# Interface mutations in a nanobody designed against a DUF4287 domain-containing protein

The site on this DUF4287 domain-containing protein posed a problem of mixed chemistry. Charged and nonpolar side chains lay side by side on its helices and adjoining loops, so a binder had to cover nonpolar surface while leaving polar groups either solvated or paired. Variants of a nanobody (VHH) were compared at this site, each carrying one mutation relative to the template, the best design up to that point. All structures were computed, and every effect on binding was a judgement drawn from the modelled interface rather than a measurement.

Target sequence: MPTRADPRRARPTDGKDATDMTAPVKGPASYFPSIEKKYGRPVAEWKDMIRASPLTKHMELVSWLKSEHGLGHGHANALVAHTLAEQ

Starting nanobody: EVQLLESGGGLVQPGGSLRLSCAASGFTFSTHAMSWVRQAPGKGPEWVSGITSHGRFTYYADSVKGRFTISRDNSKNTLYLQMNSLRAEDTAVYYCAKVSKGGGGDPFDYRGQGTLVTVSS

The predicted pose of the binder on its target:
């Protein structure tokens, strides 16, 4: 069986340029409005796609979203971090 | 409790076809991504295919692309795997799995008892 996934990359994200009018604390969910707007797909669907994929490790999933779906790094990182943390 | 019940396995000649089914209960099937995993004799588990909760996106291992098709019918709480052009290396016990990613556990924590597919001339 595959080994455990890294539970989270729980790093402060001050200075990320992903929000217009956000709360003072930034986490993966703070990017969700811009993700939905830029790519035209609900975050729930992005998370569903991540769950259905064969990949289990954070960096593999981020790279996959960037290469196969054209996401920016910050957006891909936020979606993956949120999905892996929610389980 | 989560229950997954695979069926449709059997003995088939190379080049043949089988359709596997998985009846799901004990959770809201329509909101969960699902997958098929197989385990050949003496080997570890191998992910075969995955499907999103509404069925809009499907994913396949390279070894089965073009031959296998995953699908689901959420009105019947059933997951399917259509297997065409079967080969000897497809011989395995096939499990359907409720996907769980993250949390430090096995990503295939919930799977059924499996259904045996034997491809032999």
């Amino acid at each position: 069986m595959p080994t455990r996934a890294d539970p989270r990359r729980a790093r402060p994200t001050d200075g990320k340029d992903a929000t217009d009018m956000t709360a003072p604390v930034k986490g993966p969910a703070s990017y969700f409005p811009s993700i939905e707007k830029k790519y035209g797909r609900p975050v729930a669907e992005w998370k569903d796609m991540i769950r259905a994929s064969p990949l289990t490790k954070h960096m593999e999933l981020v790279s996959w979203l960037k290469s196969e779906h054209g996401l920016g790094h910050g957006h891909a990182n936020a979606l993956v971090a949120h999905t892996l943390a929610e389980q | 409790e989560v229950q997954l019940l695979e069926s449709g396995g059997g003995l088939v000649q190379p080049g043949g076809s089988l359709r596997l089914s998985c009846a799901a209960s004990g959770f809201t099937f329509s909101t969960h991504a699902m997958s098929w995993v197989r385990q050949a004799p003496g080997k570890g588990p191998e992910w075969v295919s995955g499907i999103t909760s509404h069925g809009r996106f499907t994913y396949y291992a390279d070894s089965v692309k073009g031959r296998f098709t995953i699908s689901r019918d959420n009105s019947k709480n059933t997951l399917y795997l259509q297997m065409n052009s079967l080969r000897a290396e497809d011989t395995a016990v096939y499990y359907c799995a409720k996907v769980s990613k993250g949390g430090g556990g096995d990503p295939f924590d919930y799977r059924g008892q499996g259904t045996l597919v034997t491809v032999s001339s």

Residues were numbered sequentially along each chain, without an antibody numbering scheme. In the starting model, all three of the nanobody's binding loops (CDR1, CDR2 and CDR3) met the target, as did Trp47 of its framework.

## Lys101 and the CDR2 face

Lys101 in CDR3 was mutated to Phe. The lysine had rested against target Ile50 and Arg51 and donated hydrogen bonds to the backbone of target Ser53 and Leu55, while its own backbone bonded to target Gln87. Predicted binding stayed about level, and the template was kept. Phe101 lay against target Arg51, Thr56, Thr83 and Leu84, suggesting that new packing offset the lost hydrogen bonds in this version of the loop.

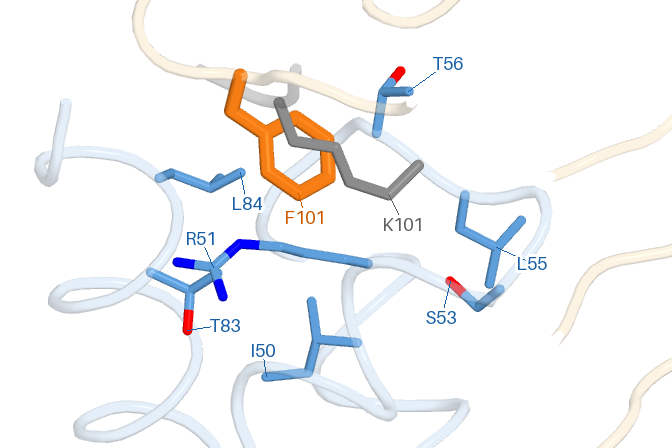
Binder Lys101 to Phe, with the old side chain in gray, the new one in orange and target residues, including Arg51, Thr56 and Leu84, in blue. Here and below, any dashes link polar atoms that lie close in one sampled model; the text follows the consensus of the predictions, so the two can differ.

Phe57 in CDR2, whose ring had covered target Arg41, Glu45 and Met49, was mutated to Gln. The computed change in binding was negligible, and Phe was retained. Gln57 still leaned on Met49 and formed a hydrogen bond to Glu45, a polar interaction that plausibly made up for the missing ring.

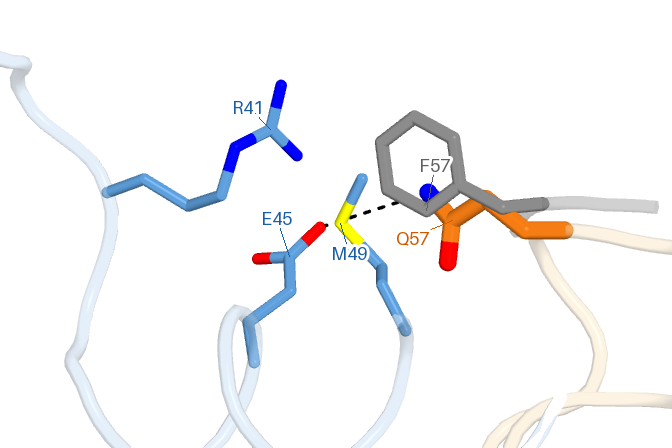
Binder Phe57 to Gln, beside target Arg41, Glu45 and Met49.

Gly50 in CDR2, which had only grazed target Ala52, was mutated to Met. When this mutation entered the template, predicted binding was greatly weakened, and the variant was set aside. It could not be placed reliably on the target. Because glycine has no side chain, the likely explanation was that its slight contact marked a tight space with no room for methionine.

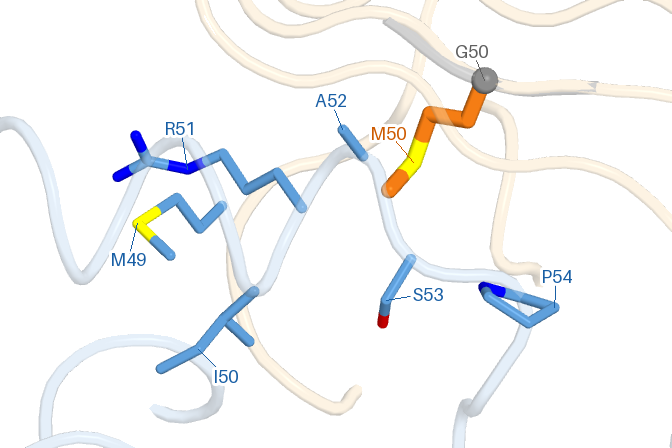
Binder Gly50 to Met, laid onto the template's pose, with target Met49 through Pro54.

## The CDR3 loop near target Gln87

Binder Ser100, at the edge of contact with target Gln87, was mutated to Asp. Modelled binding held steady, so Ser remained. Asp100 had no persistent partner on the target, although neighbouring Lys101 gained hydrogen bonds to target Ser53 and the backbone of target Ile50. Those additions brought no evident advantage, and position 100 itself appeared to contribute little directly.

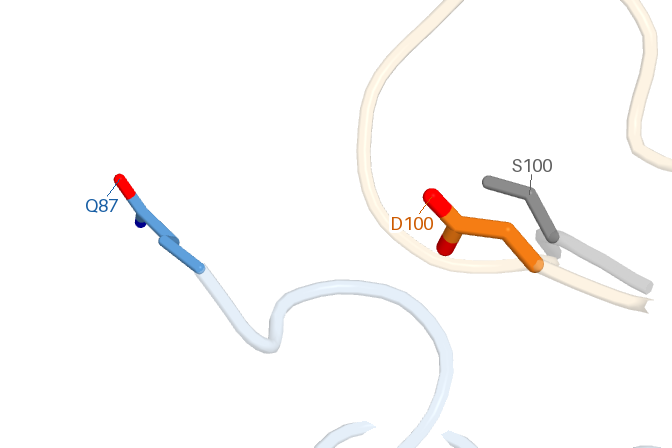
Binder Ser100 to Asp, with target Gln87.

Binder Gly102, which had brushed target Leu84 and Gln87, was mutated to Arg. The predicted effect was an increase in binding, and this variant became the template. Arg102 packed against Gln87, the last residue of the target chain. No salt bridge appeared, so the gain may have come from the longer side chain's contact surface or from reduced flexibility in the loop.

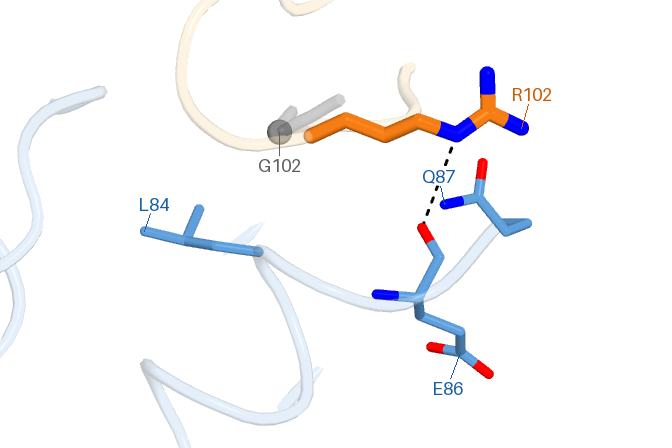
Binder Gly102 to Arg, near target Leu84, Glu86 and Gln87.

Binder Arg102, now lying against target Gln87, was in turn mutated to Lys. With this mutation in the template, computed binding was left essentially unchanged, and Arg was carried forward. Lys102 made the same contact, which implied that another long, positively charged side chain could serve and that arginine's guanidinium group was dispensable.

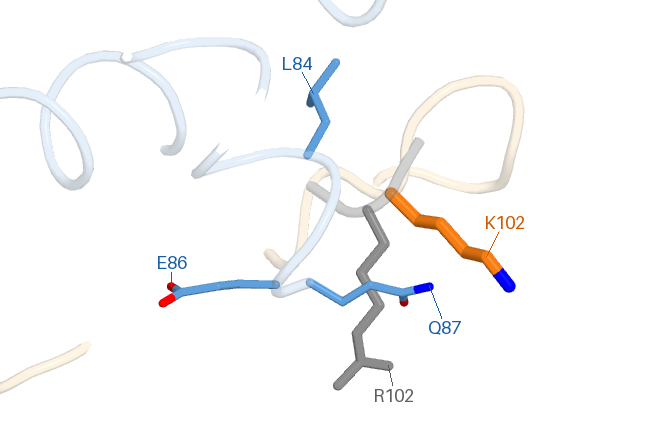
Binder Arg102 to Lys, near target Leu84, Glu86 and Gln87.

## CDR2 along the target helix and adjoining loop

Binder Tyr59 was mutated to Val. Its ring had spanned target Ala52, Ser53, Pro54 and Trp64. Predicted binding went down, and Tyr was kept. Val59 made only glancing contact with target Ala52 and Ser53. Although nonpolar, the short, branched side chain apparently lacked the reach to cover the patch formed by the proline and tryptophan.

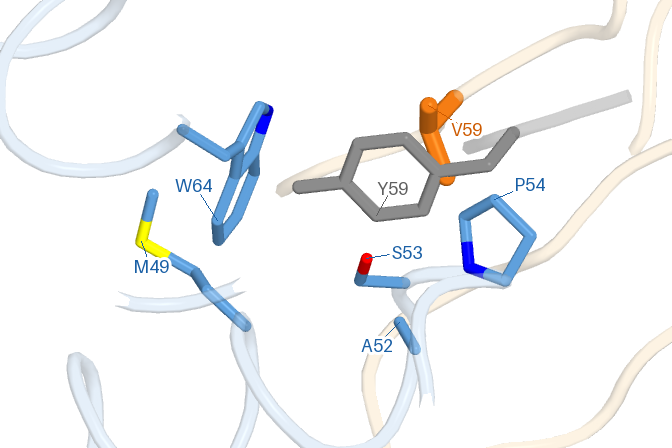
Binder Tyr59 to Val, with target Met49, Ala52, Ser53, Pro54 and Trp64.

Binder Gly50, still in marginal contact with target Ala52, was mutated to Phe. The result was a large decrease in computed binding, and the template stood. No dependable binding geometry emerged. Together with the methionine variant, this suggested that bulk at position 50, whether flexible or aromatic, obstructed the approach of the target helix.

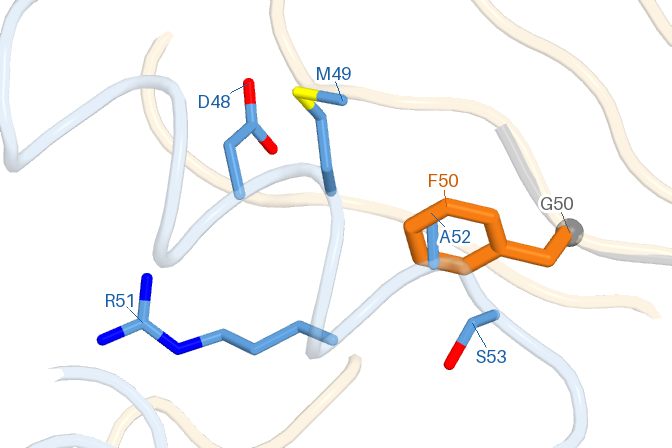
Binder Gly50 to Phe, laid onto the template's pose, with target Asp48, Met49, Arg51, Ala52 and Ser53.

Binder Ser53 was mutated to Pro. The serine had formed hydrogen bonds to target Asp48 through both its backbone and its side chain. On introduction of proline, predicted binding was weakened, so Ser was retained. The variant's placement was too uncertain for contacts to be assigned. Proline has neither a backbone amide hydrogen nor a hydroxyl, however, and probably left the carboxylate without these donors; its ring may also have distorted the loop.

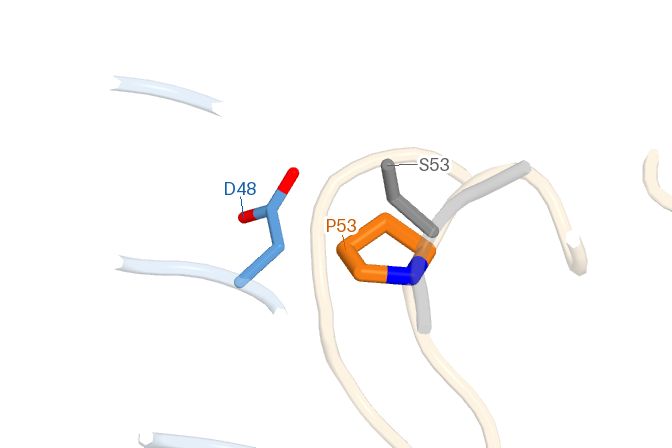
Binder Ser53 to Pro, with target Asp48.

## Side chains across the three CDRs

Phe108, at the base of CDR3 and without any lasting target contact, was mutated to Tyr. Modelled binding went up, and the variant became the template, with Arg102 retained. Tyr108 also had no consistent contact with the target, so the contacts did not explain the gain. An indirect effect on the conformation of CDR3 was one possibility.

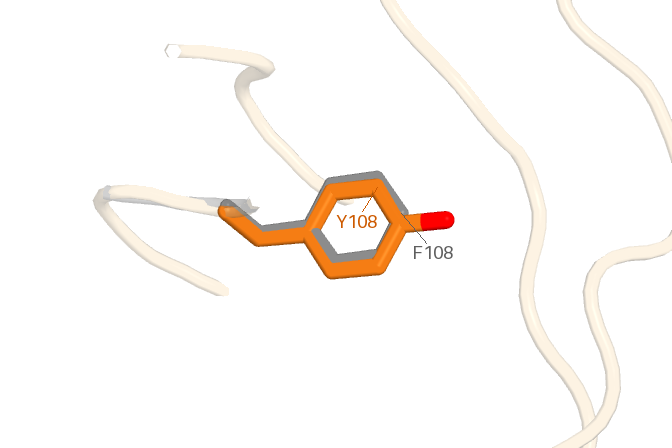
Binder Phe108 to Tyr, with no target residue close enough to be drawn.

Binder Phe57, which in this template rested on target Met49, was mutated to Leu. The predicted change was a decrease in binding, and Phe stayed. Leu57 still touched Met49, and a close approach between the positive charges of binder Arg56 and target Arg41 disappeared, so the contacts offered no clear cause. Since Gln had been tolerated earlier, leucine perhaps fell short because it supplied neither a broad, flat ring nor a compensating hydrogen bond.

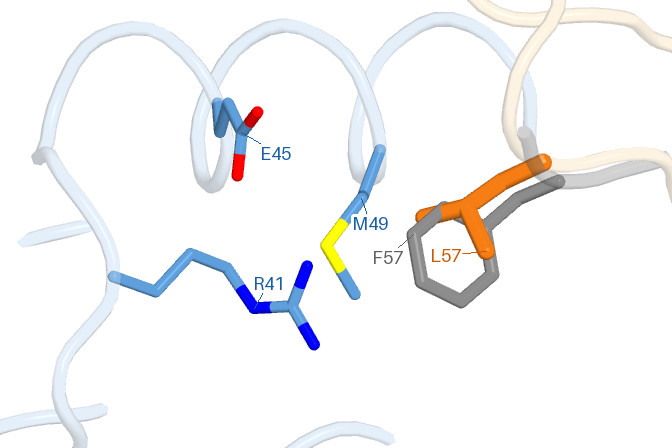
Binder Phe57 to Leu, beside target Arg41, Glu45 and Met49.

Ala33 in CDR1, which had nestled against target Arg51 and Ala52, was mutated to Asn. Once Asn was placed in the template, computed binding was much weakened, and the mutation was dropped. The model gave no trustworthy arrangement of the complex. A space suited to a methyl group probably could not accommodate a larger amide that also needed hydrogen-bond partners.

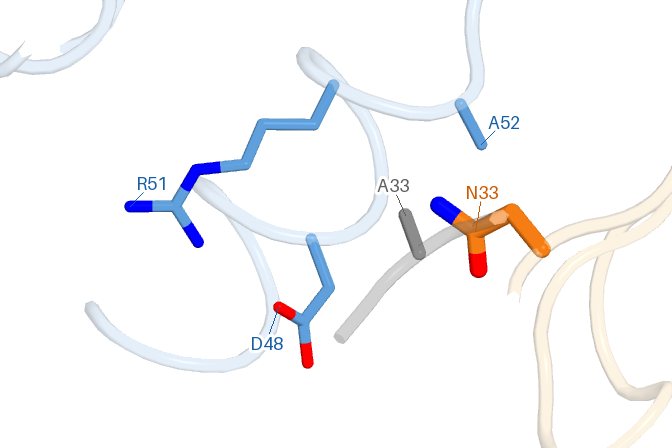
Binder Ala33 to Asn, with target Asp48, Arg51 and Ala52.

Gly103 in CDR3 was mutated to Tyr. The glycine had shared a backbone-to-backbone hydrogen bond with target Leu84. Predicted binding rose, and Tyr103 joined Arg102 and Tyr108 in the template. The tyrosine preserved the backbone bond, packed against target Leu84 and Ala85, and formed a hydrogen bond to target His58. Its ring and hydroxyl seemed to suit this partly nonpolar, partly polar patch well enough to outweigh the loss of packing between binder Lys101 and target Ile50, and between binder Arg102 and target Gln87.

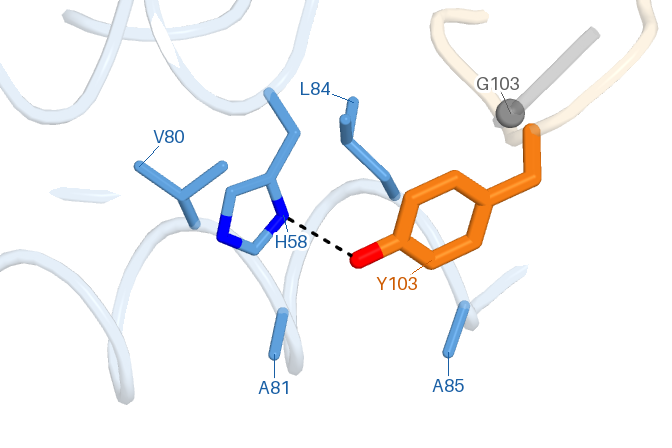
Binder Gly103 to Tyr, with target His58, Val80, Ala81, Leu84 and Ala85.

## The helix end around target Arg51

Binder Lys101 to Phe was examined again in the updated template. Here the lysine had packed against target Arg51 and formed hydrogen bonds to the backbone of target Ile50, Arg51, Ser53 and Leu55, as well as to the side chain of target Ser53. This time the computed effect was a large decrease in binding, and Lys was kept. Phe101 touched target Arg51, Thr56, Thr83 and Leu84 as before, but binder Tyr103 lost its hydrogen bond to His58 and both its backbone bond and its packing with Leu84. The contrast with the earlier, neutral result suggested a dependence on context: the lysine now had a fuller hydrogen-bond network to lose, and the phenyl ring may have competed with Tyr103 for Leu84.

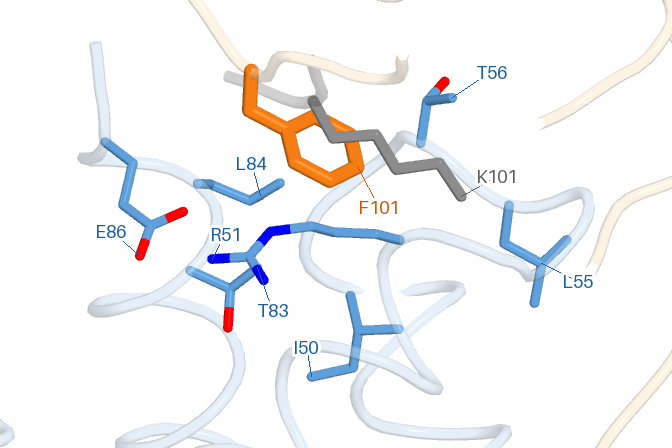
Binder Lys101 to Phe, with target residues including Ile50, Arg51, Leu55, Thr56, Thr83 and Leu84.

Thr52 in CDR2, which had sat against target Asp48 and Met49, was mutated to Ala. When the template received this mutation, predicted binding was essentially unaffected, and Thr remained. The new alanine only skimmed target Asp48 and Ala52, so the threonine's packing seemed to contribute little.

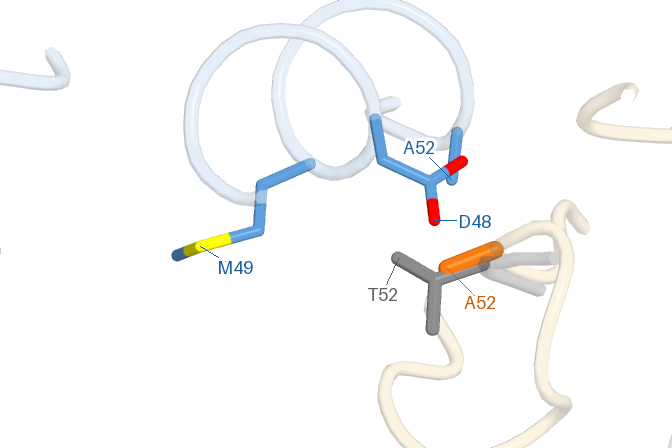
Binder Thr52 to Ala, with target Asp48, Met49 and Ala52.

Binder Lys101, with its hydrogen bonds to target Ile50, Arg51, Ser53 and Leu55, was mutated to Glu. Modelled binding fell sharply, and the template was kept. Glu101 retained only the packing against Arg51, and the nanobody shifted on the target. Binder Phe57 gained contact with target Arg41, while binder Tyr103 lost its hydrogen bonds to target His58 and Leu84. Backbone carbonyls exposed at the C-terminal end of a helix generally favor a positively charged donor, so a carboxylate was probably both unable to bond there and repelled.

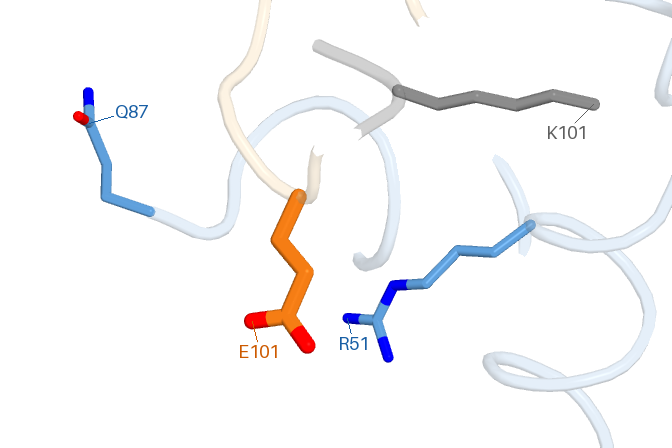
Binder Lys101 to Glu, with the template laid onto the variant's pose and target Arg51 and Gln87 drawn.

## The interface as a whole

The best design carried Gly102 to Arg, Gly103 to Tyr and Phe108 to Tyr, all in CDR3. Its predicted binding was far better than that of the starting nanobody, and its interface was modelled with moderate confidence.

Final nanobody: EVQLLESGGGLVQPGGSLRLSCAASGFTFSTHAMSWVRQAPGKGPEWVSGITSHGRFTYYADSVKGRFTISRDNSKNTLYLQMNSLRAEDTAVYYCAKVSKRYGGDPYDYRGQGTLVTVSS

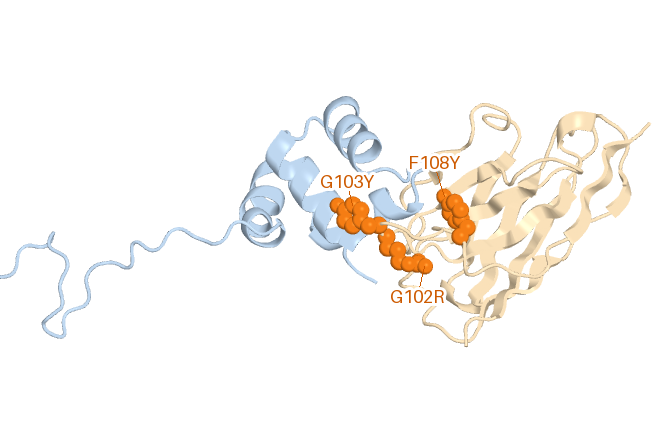
The whole final complex, with the target in pale blue, the binder in pale orange and the side chains that differ from the start as orange spheres.

The predictions favored a binder that engaged the end of the target helix and the neighbouring patch together. In CDR3, this meant Lys101 as a positively charged donor to the target backbone, and Tyr103 as a ring against target Leu84 and Ala85 with a hydroxyl for target His58. Arg was preferred to Gly at binder position 102, with Lys about as good, and Tyr was preferred to Phe at 108 for reasons the contacts did not reveal. In CDR2, the models favored hydrogen-bond donors at binder Ser53 for target Asp48, a large aromatic side chain at 59 to reach target Pro54 and Trp64, and Phe or Gln at 57 over target Met49. Binder positions 52 and 100 tolerated Ala and Asp, respectively.

The largest predicted penalties came from bulk at binder Gly50, a larger polar residue at Ala33, and replacement of Lys101 with an acidic or aromatic residue in the final CDR3 loop. Pro at binder position 53, Leu at 57 and Val at 59 were also disfavored, though less severely.